Biochemist: The target is acylphosphatase from Mycobacteroides abscessus, and the site is mostly beta strand, with exposed backbone and a mix of aromatic, aliphatic and charged side chains. How does a nanobody satisfy the polar groups while covering the greasy ones?

The target sequence is: MSPEVRLSAWVHGHVQGVGFRWWVRSRALELGLTGYAANTRDGRVHVVARGTQVACEQLLATLNGGETPGRVDLVVDSWHEPGEPISGFSER

The starting nanobody is: DVQLVESGGGLVQPGGSLRLSCAASESIARFYSMAWYRQGPGEQRELVAVINTRGGTKYADSVKGRFTISRDNAKNMVYLLMSNLRPEDTAVYYCNRYDEEPWGQGTQVTVSS

Computed backbone of the complex, before any changes:
């Protein structure tokens, strides 16, 4: 069984108030990922995704792919051990 | 676990240059976006530059055009090349995994005549 990983991605750009979190959730669910997308006070979106490395990499590529709502300027990614299981994929 | 050791600080005249180095344990640099922060006297720590796992960068407005962050994943190193230094760049500089514990001791940069 392939071990799972956790992707933590901080998304800089014009990404709040534009449907970005809903869009990320939709893509994550299609990839079978769990986690969340959350607005921060300073205008970023924090995306946490748990699943296989391939699925998390596909989500990261999608964040950079130019098809998101709004405008993504930079994705600051970090990769971690999976941690506690997460149920579903939610917006915050 | 992850250990980060900053070096390369020192005393430099205005207009001068320094290169800070950050040695990361093992190959963690390619798994983490890495950042430089600084803290001046009596100030809160502030983000100076960030480099993601793919080499993308972002800078604070106050250093844009003067500082360059880079990484060498083969050596597990992160660098901050600082050019045209000003007295207001005086601070302790910290390398970090984008605002995550633990923080290192930092390296002091002092820009003074």
């Amino acid at each position: 069984m392939s071990p799972e990983v956790r992707l933590s991605a901080w998304v800089h750009g014009h990404v709040q108030g534009v449907g970005f979190r809903w869009w990320v959730r939709s893509r994550a669910l299609e990839l079978g990922l769990t986690g969340y997308a959350a607005n921060t006070r300073d205008g970023r979106v924090h995306v946490v995704a748990r699943g296989t490395q391939v699925a998390c990499e596909q989500l990261l590529a999608t964040l950079n792919g130019g098809e998101t709502p709004g405008r993504v300027d930079l994705v600051v990614d970090s990769w971690h051990e999976p941690g506690e299981p997460i149920s579903g994929f939610s917006e915050r | 676990d992850v250990q980060l050791v900053e070096s390369g600080g020192g005393l430099v005249q205005p207009g001068g240059s320094l290169r800070l180095s950050c040695a990361a344990s093992e190959s963690i640099a390619r798994f983490y976006s890495m950042a430089w922060y600084r803290q001046g006297p009596g100030e809160q720590r502030e983000l100076v530059a960030v480099i993601n796992t793919r080499g993308g960068t972002k800078y604070a407005d106050s250093v844009k055009g003067r500082f360059t962050i880079s990484r060498d994943n083969a050596k597990n190193m992160v660098y901050l090349l600082m050019s045209n230094l000003r007295p207001e760049d005086t601070a302790v500089y910290y390398c970090n995994r984008y605002d995550e514990e633990p923080w290192g001791q930092g390296t002091q940069v002092t820009v003074s005549s």

Structural biologist: Every structure and binding outcome here comes from a predictive model, not from measurement. Numbering is sequential along each chain, with no antibody scheme. At the start, the binder's CDR1 lies along the target's strand from Val76 to His80, CDR2 meets that strand and His12, and CDR3 reaches Trp10, His12, Arg44 and Val76. Each design is compared with the baseline, the best one so far.

Biochemist: Begin with E100V in CDR3, where the binder's glutamate only grazes the target's His80.

Structural biologist: Predicted binding is improved, and this becomes the baseline. Val100 has no lasting contact with the target, so the contacts don't explain the gain.

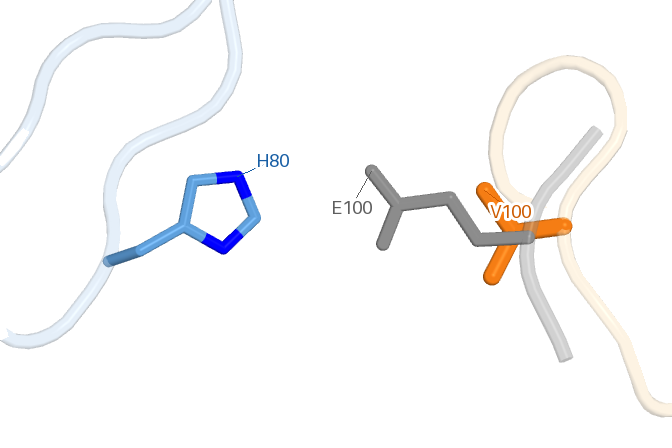
E100V near the target's His80, with the old side chain gray, the new one orange and target residues blue. Here and below, any dashes link polar atoms that lie close in one sampled model; only those that persist from model to model count as bonds in the text.

Biochemist: What about Y32L, S33H and N52W together? The binder's Tyr32 skims the target's Asp77 to His80, Ser33 touches Val76 and hydrogen-bonds to Asp77, and Asn52 bonds to the Val75 backbone.

Structural biologist: The model finds this design far less likely to bind and cannot place it reliably. Bulky rings replacing small polar residues may crowd the target's strand, but no single edit can be blamed.

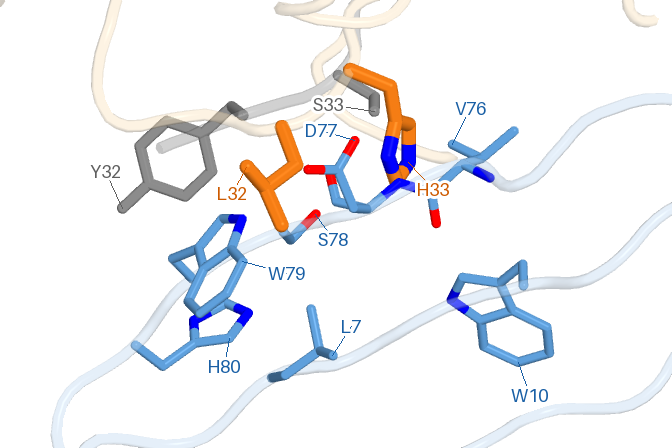
S33H and Y32L laid onto the baseline pose, beside the target's Trp10 and Val76 to His80.

Biochemist: And D99E? The binder's Asp99, in CDR3, has no stable partner on the target.

Structural biologist: Predicted binding is improved, so the edit joins the baseline. Glu99 rests against the target's Trp10 and forms a salt bridge with Arg44; the extra methylene probably brings the charge within reach. The binder's Ser33 also trades a hydrogen bond to the target's Asp77 for one to Ser78.

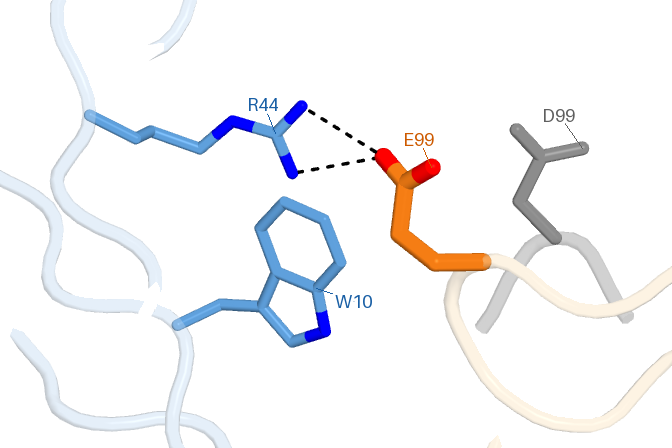
D99E with the target's Trp10 and Arg44.

Biochemist: Take K58S, Y98R and E99S. The binder's Lys58 leans on the target's His12, Tyr98 covers Trp10 and Val76 while hydrogen-bonding to His12 and Arg44, and Glu99 meets Trp10 and Arg44.

Structural biologist: Predicted binding is sharply reduced, and no dependable pose emerges. Losing the ring and the acid while putting a positive charge near the target's Arg44 is a plausible cause, though the effects can't be separated.

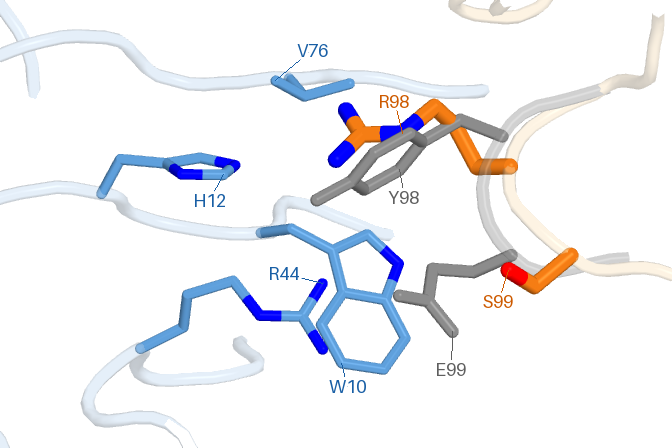
Y98R and E99S laid onto the baseline pose, with the target's Trp10, His12, Arg44 and Val76.

Biochemist: Suppose the only edit is Y98I, replacing the tyrosine that spans the target's Trp10, His12, Arg44 and Val76.

Structural biologist: That design is much less likely to bind, by the model. Ile98 keeps only the target's Val76, and the CDR2 contacts rearrange. A branched aliphatic side chain apparently can't replace the broad ring and its hydroxyl.

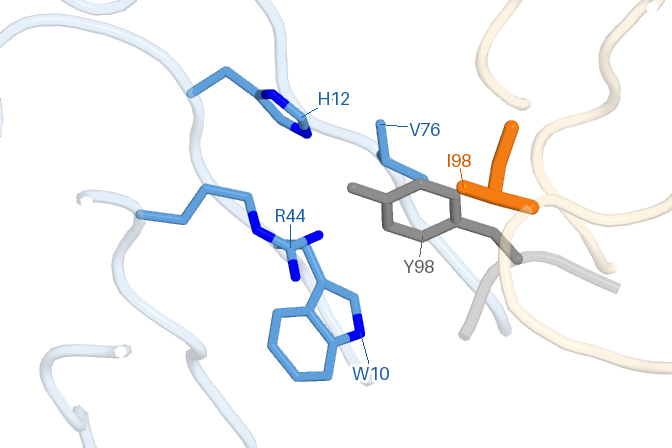
Y98I among the target's Trp10, His12, Arg44 and Val76.

Biochemist: In CDR2, the binder's Thr53 sits against the target's Asp77, hydrogen-bonding through both backbone and side chain. What does T53I do?

Structural biologist: It reduces predicted binding. Ile53 still touches that aspartate but loses the hydrogen bonds, and a new salt bridge to it from the binder's Arg54 doesn't compensate. The carboxylate probably prefers a hydroxyl to a hydrocarbon neighbour.

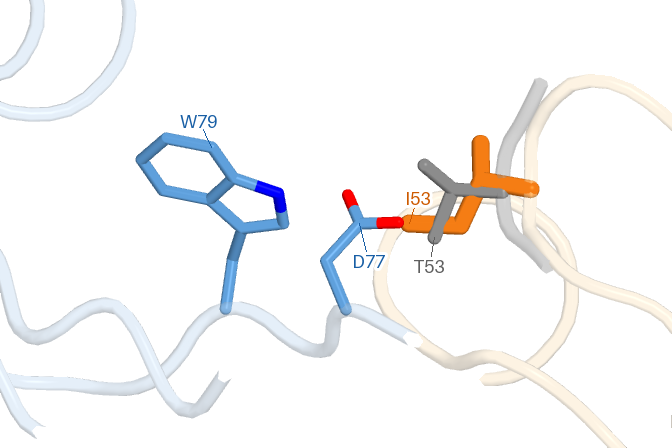
T53I beside the target's Asp77 and Trp79.

Biochemist: How about T57S, where the binder's threonine just brushes the target's Leu74?

Structural biologist: Predicted binding is essentially unchanged, and the baseline stays. Serine makes the same glancing contact, so the lost methyl seems to contribute little.

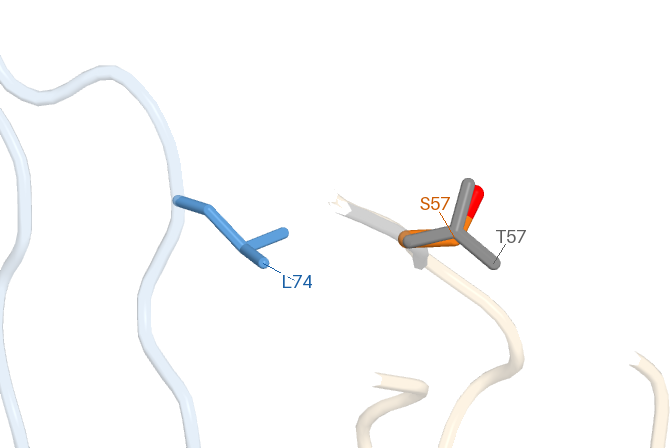
T57S near the target's Leu74.

Biochemist: Now E99S alone, at the glutamate that lies against the target's Trp10 and pairs with Arg44.

Structural biologist: Here predicted binding is greatly reduced. Ser99 holds neither partner, presumably because it is short and uncharged. So this edit is damaging even with the binder's Tyr98 intact.

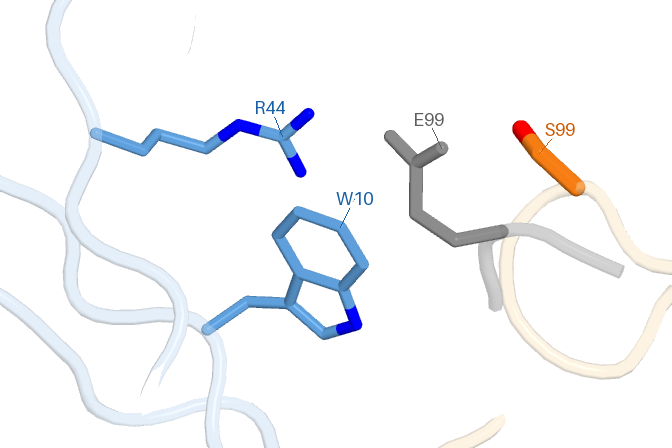
E99S with the target's Trp10 and Arg44.

Biochemist: Consider S33N in CDR1. The binder's serine touches the target's Val76 and hydrogen-bonds to the Asp77 backbone and Ser78.

Structural biologist: By the model, it is less likely to bind. Asn33 keeps Val76 and a bond to the Asp77 backbone, but the main-chain pairing there goes, and the binder's Phe31 lets go of the target's Trp79. Despite new salt bridges from CDR2, the larger side chain seems to pry the loop off the strand.

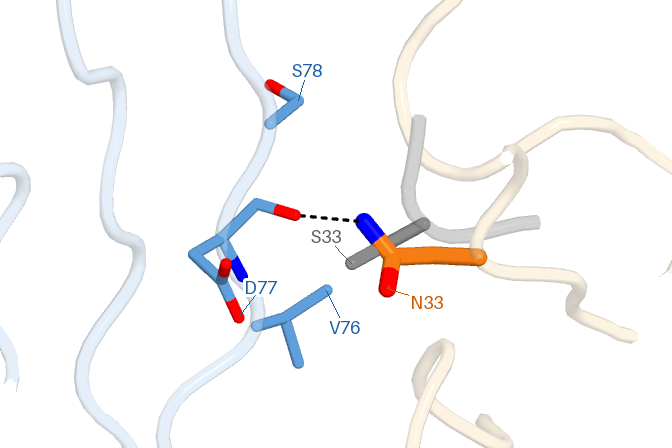
S33N against the target's Val76, Asp77 and Ser78.

Biochemist: What follows from E99R, which reverses the charge on the binder residue contacting the target's Trp10 and Arg44?

Structural biologist: Predicted binding is reduced drastically, with no trustworthy placement of the nanobody. The likely reason is that repulsion from the target's Arg44 replaces attraction.

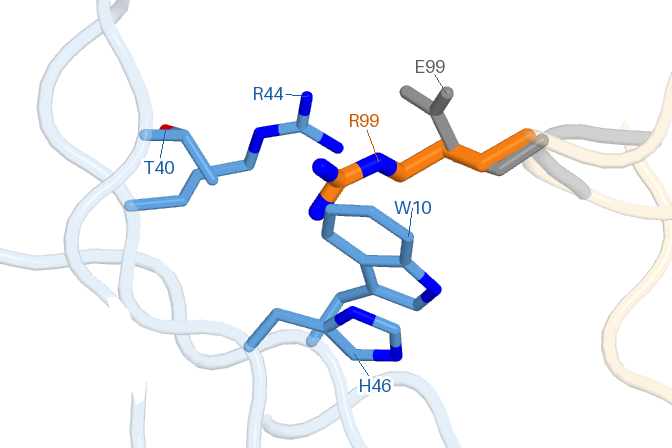
E99R laid onto the baseline pose, near the target's Trp10, Thr40, Arg44 and His46.

Biochemist: Next come I28N, A29L and K58L. The binder's Ile28 and Ala29, in CDR1, make no regular target contact, while Lys58 rests on the target's His12.

Structural biologist: The model rates this more likely to bind, and all three edits enter the baseline. Asn28 and Leu29 stay clear of the target, while Leu58 covers both its His12 and its Leu74. The binder's Tyr32 slips off the target's Ser78. Wider nonpolar contact at 58 could explain the gain, but this design doesn't isolate it.

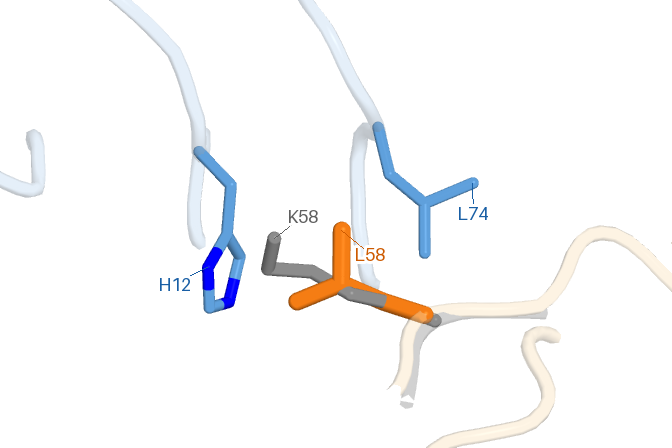
K58L with the target's His12 and Leu74.

Biochemist: Y98F removes just the hydroxyl from the tyrosine that covers the target's Trp10 and Val76 and bonds to His12 and Arg44. Does that matter?

Structural biologist: It does: predicted binding is reduced. Phe98 retains the nonpolar contacts and loses the hydrogen bonds. The drop is milder than with isoleucine, suggesting that ring and hydroxyl each contribute.

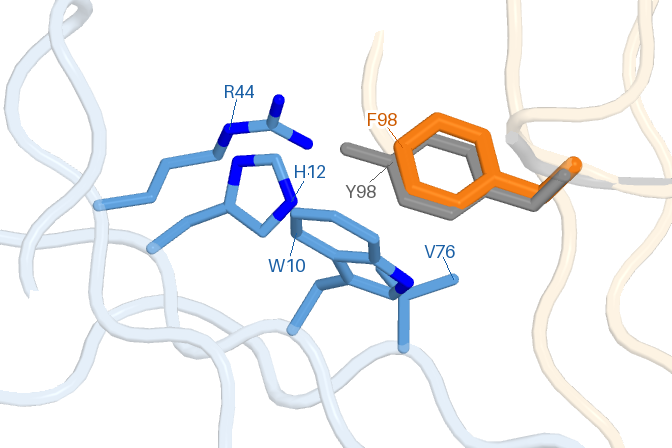
Y98F among the target's Trp10, His12, Arg44 and Val76.

Biochemist: And L58N, at the leucine lying across the target's His12 and Leu74?

Structural biologist: This design is less likely to bind in the model. Asn58 only skims those residues, so a short polar amide probably covers too little of the patch.

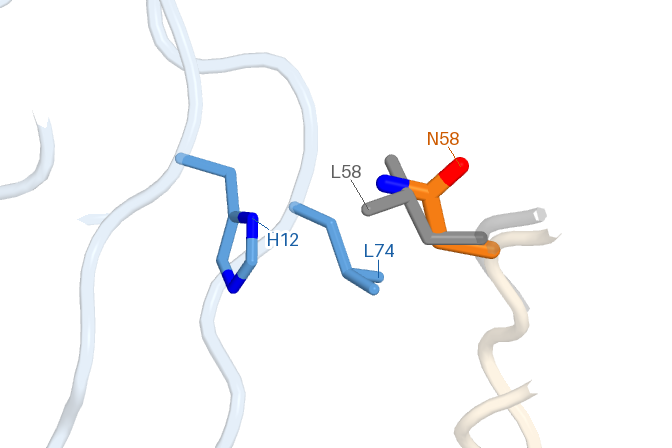
L58N with the target's His12 and Leu74.

Biochemist: Combine R54S, L58K and E99S. In the baseline, the binder's Arg54 forms a salt bridge with Glu57 on a target helix, Leu58 covers His12 and Leu74, and Glu99 engages Trp10 and Arg44.

Structural biologist: The combination reduces predicted binding severely. Both salt bridges vanish, Lys58 keeps only the target's His12, and Ser99 only its Trp10. E99S was very costly alone and may account for much of this.

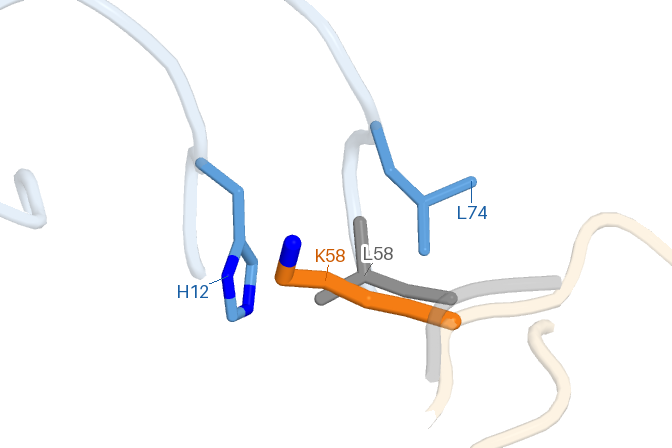
L58K beside the target's His12 and Leu74.

Biochemist: How do Y32N, N52G and T53K fare? The binder's Tyr32 lies against the target's His80, Asn52 bonds to the Val75 backbone, and Thr53 bonds to Asp77.

Structural biologist: The model makes binding far less likely. Asn32 and Gly52 lose their partners, and the binder's Phe31 leaves the target's Trp79. Lys53 does form a salt bridge with the target's Asp77, but that apparently can't offset the combined losses along the strand.

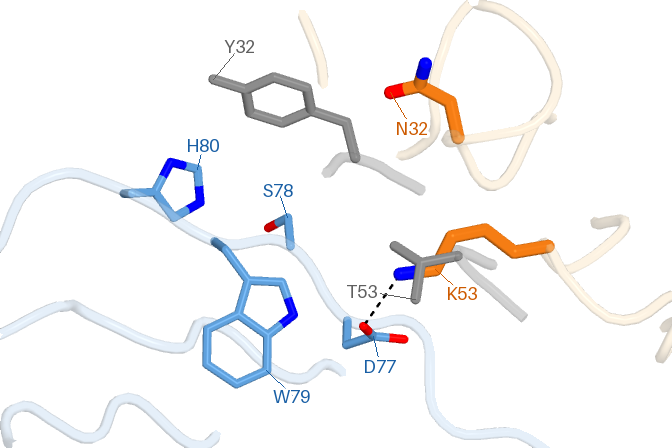
T53K and Y32N along the target's Asp77 to His80.

Biochemist: What if L58R puts a charge in place of the leucine covering the target's His12 and Leu74?

Structural biologist: Predicted binding is about the same, so leucine stays. Arg58 gives up Leu74 but both touches His12 and hydrogen-bonds to it. That may be an even trade, which suggests the position needn't be strictly hydrophobic.

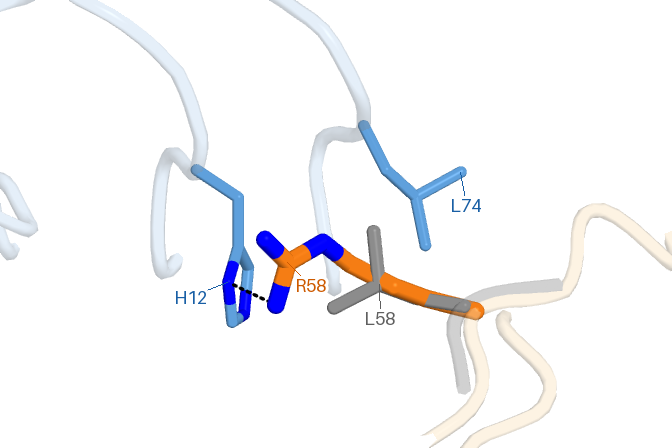
L58R with the target's His12 and Leu74.

Biochemist: Then there are Y32R, G56Q and L58K. The binder's Tyr32 contacts the target's His80, Gly56 is at the fringe of Leu74, and Leu58 meets His12 and Leu74.

Structural biologist: Together they reduce predicted binding. Each new residue keeps its predecessor's partners, so the contacts offer no explanation, and no edit can be singled out.

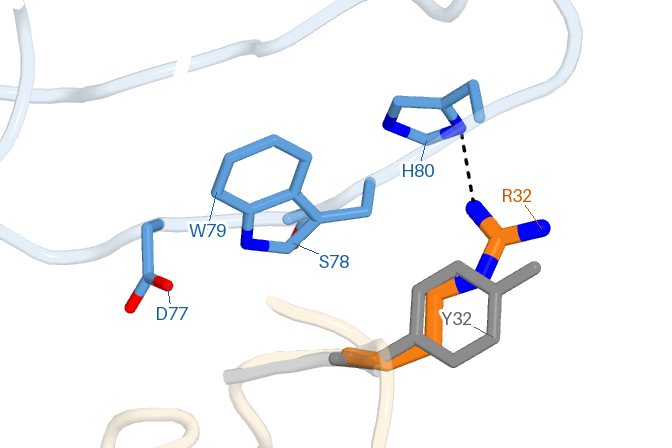
Y32R beside the target's Asp77 to His80.

Biochemist: R54H changes the binder arginine that pairs with the target's Glu57. What happens?

Structural biologist: The model shows no real change, and the baseline keeps arginine. His54 loses the salt bridge and only brushes the target's Leu60 and Asp77. That ion pair seems dispensable, perhaps because water competes for both charges.

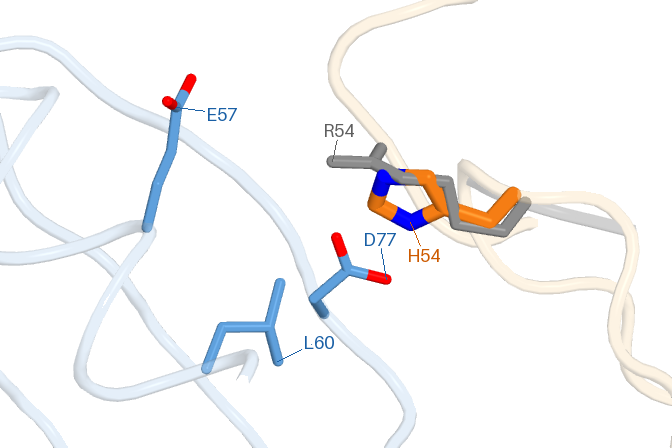
R54H with the target's Glu57, Leu60 and Asp77.

Biochemist: What of F31Y, L58E and E99M? The binder's Phe31 lies on the target's Trp79 and pairs with its backbone, Leu58 covers His12 and Leu74, and Glu99 holds Trp10 and Arg44.

Structural biologist: Predicted binding is reduced. Tyr31 preserves the Trp79 contacts. Glu58 hydrogen-bonds to the target's His12 but loses Leu74 and sits close to the like-charged Asp73, while Met99 keeps Trp10 without the salt bridge. Either electrostatic change could be responsible.

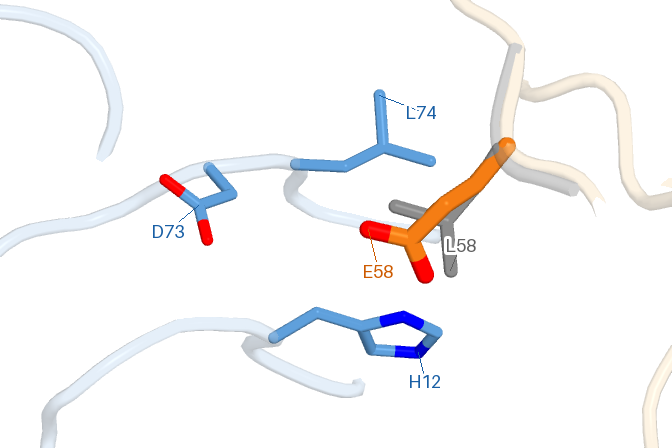
L58E near the target's His12, Asp73 and Leu74.

Biochemist: Which design comes out best overall?

Structural biologist: The one carrying I28N, A29L, K58L, D99E and E100V. Its predicted binding is greatly improved over the start, and the model is confident in its interface.

Its sequence is: DVQLVESGGGLVQPGGSLRLSCAASESNLRFYSMAWYRQGPGEQRELVAVINTRGGTLYADSVKGRFTISRDNAKNMVYLLMSNLRPEDTAVYYCNRYEVEPWGQGTQVTVSS

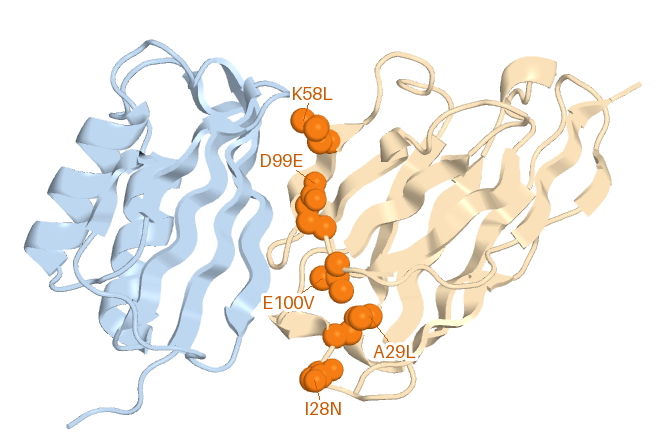
The whole final complex, with the target pale blue, the binder pale orange and side chains that differ from the start as orange spheres.

Biochemist: So what does this target want from a binder?

Structural biologist: The predictions favor a close fit along its Val75 to His80 strand. The binder's Phe31 and small Ser33 pair with the backbone, Asn52 bonds to the target's Val75, and Thr53 offers a hydroxyl to its Asp77. In CDR3 they favor tyrosine at 98, with the ring over the target's Trp10 and Val76 and the hydroxyl reaching His12 and Arg44, plus glutamate at 99, long enough to pair with Arg44. Binder position 58 does best with leucine or arginine against the target's His12, while 54 and 57 tolerate the swaps tried.

The predictions argue against extra bulk at binder position 33, a hydrocarbon at 53, a short polar residue at 58, loss of the ring or hydroxyl at 98, and serine or a positive charge at 99.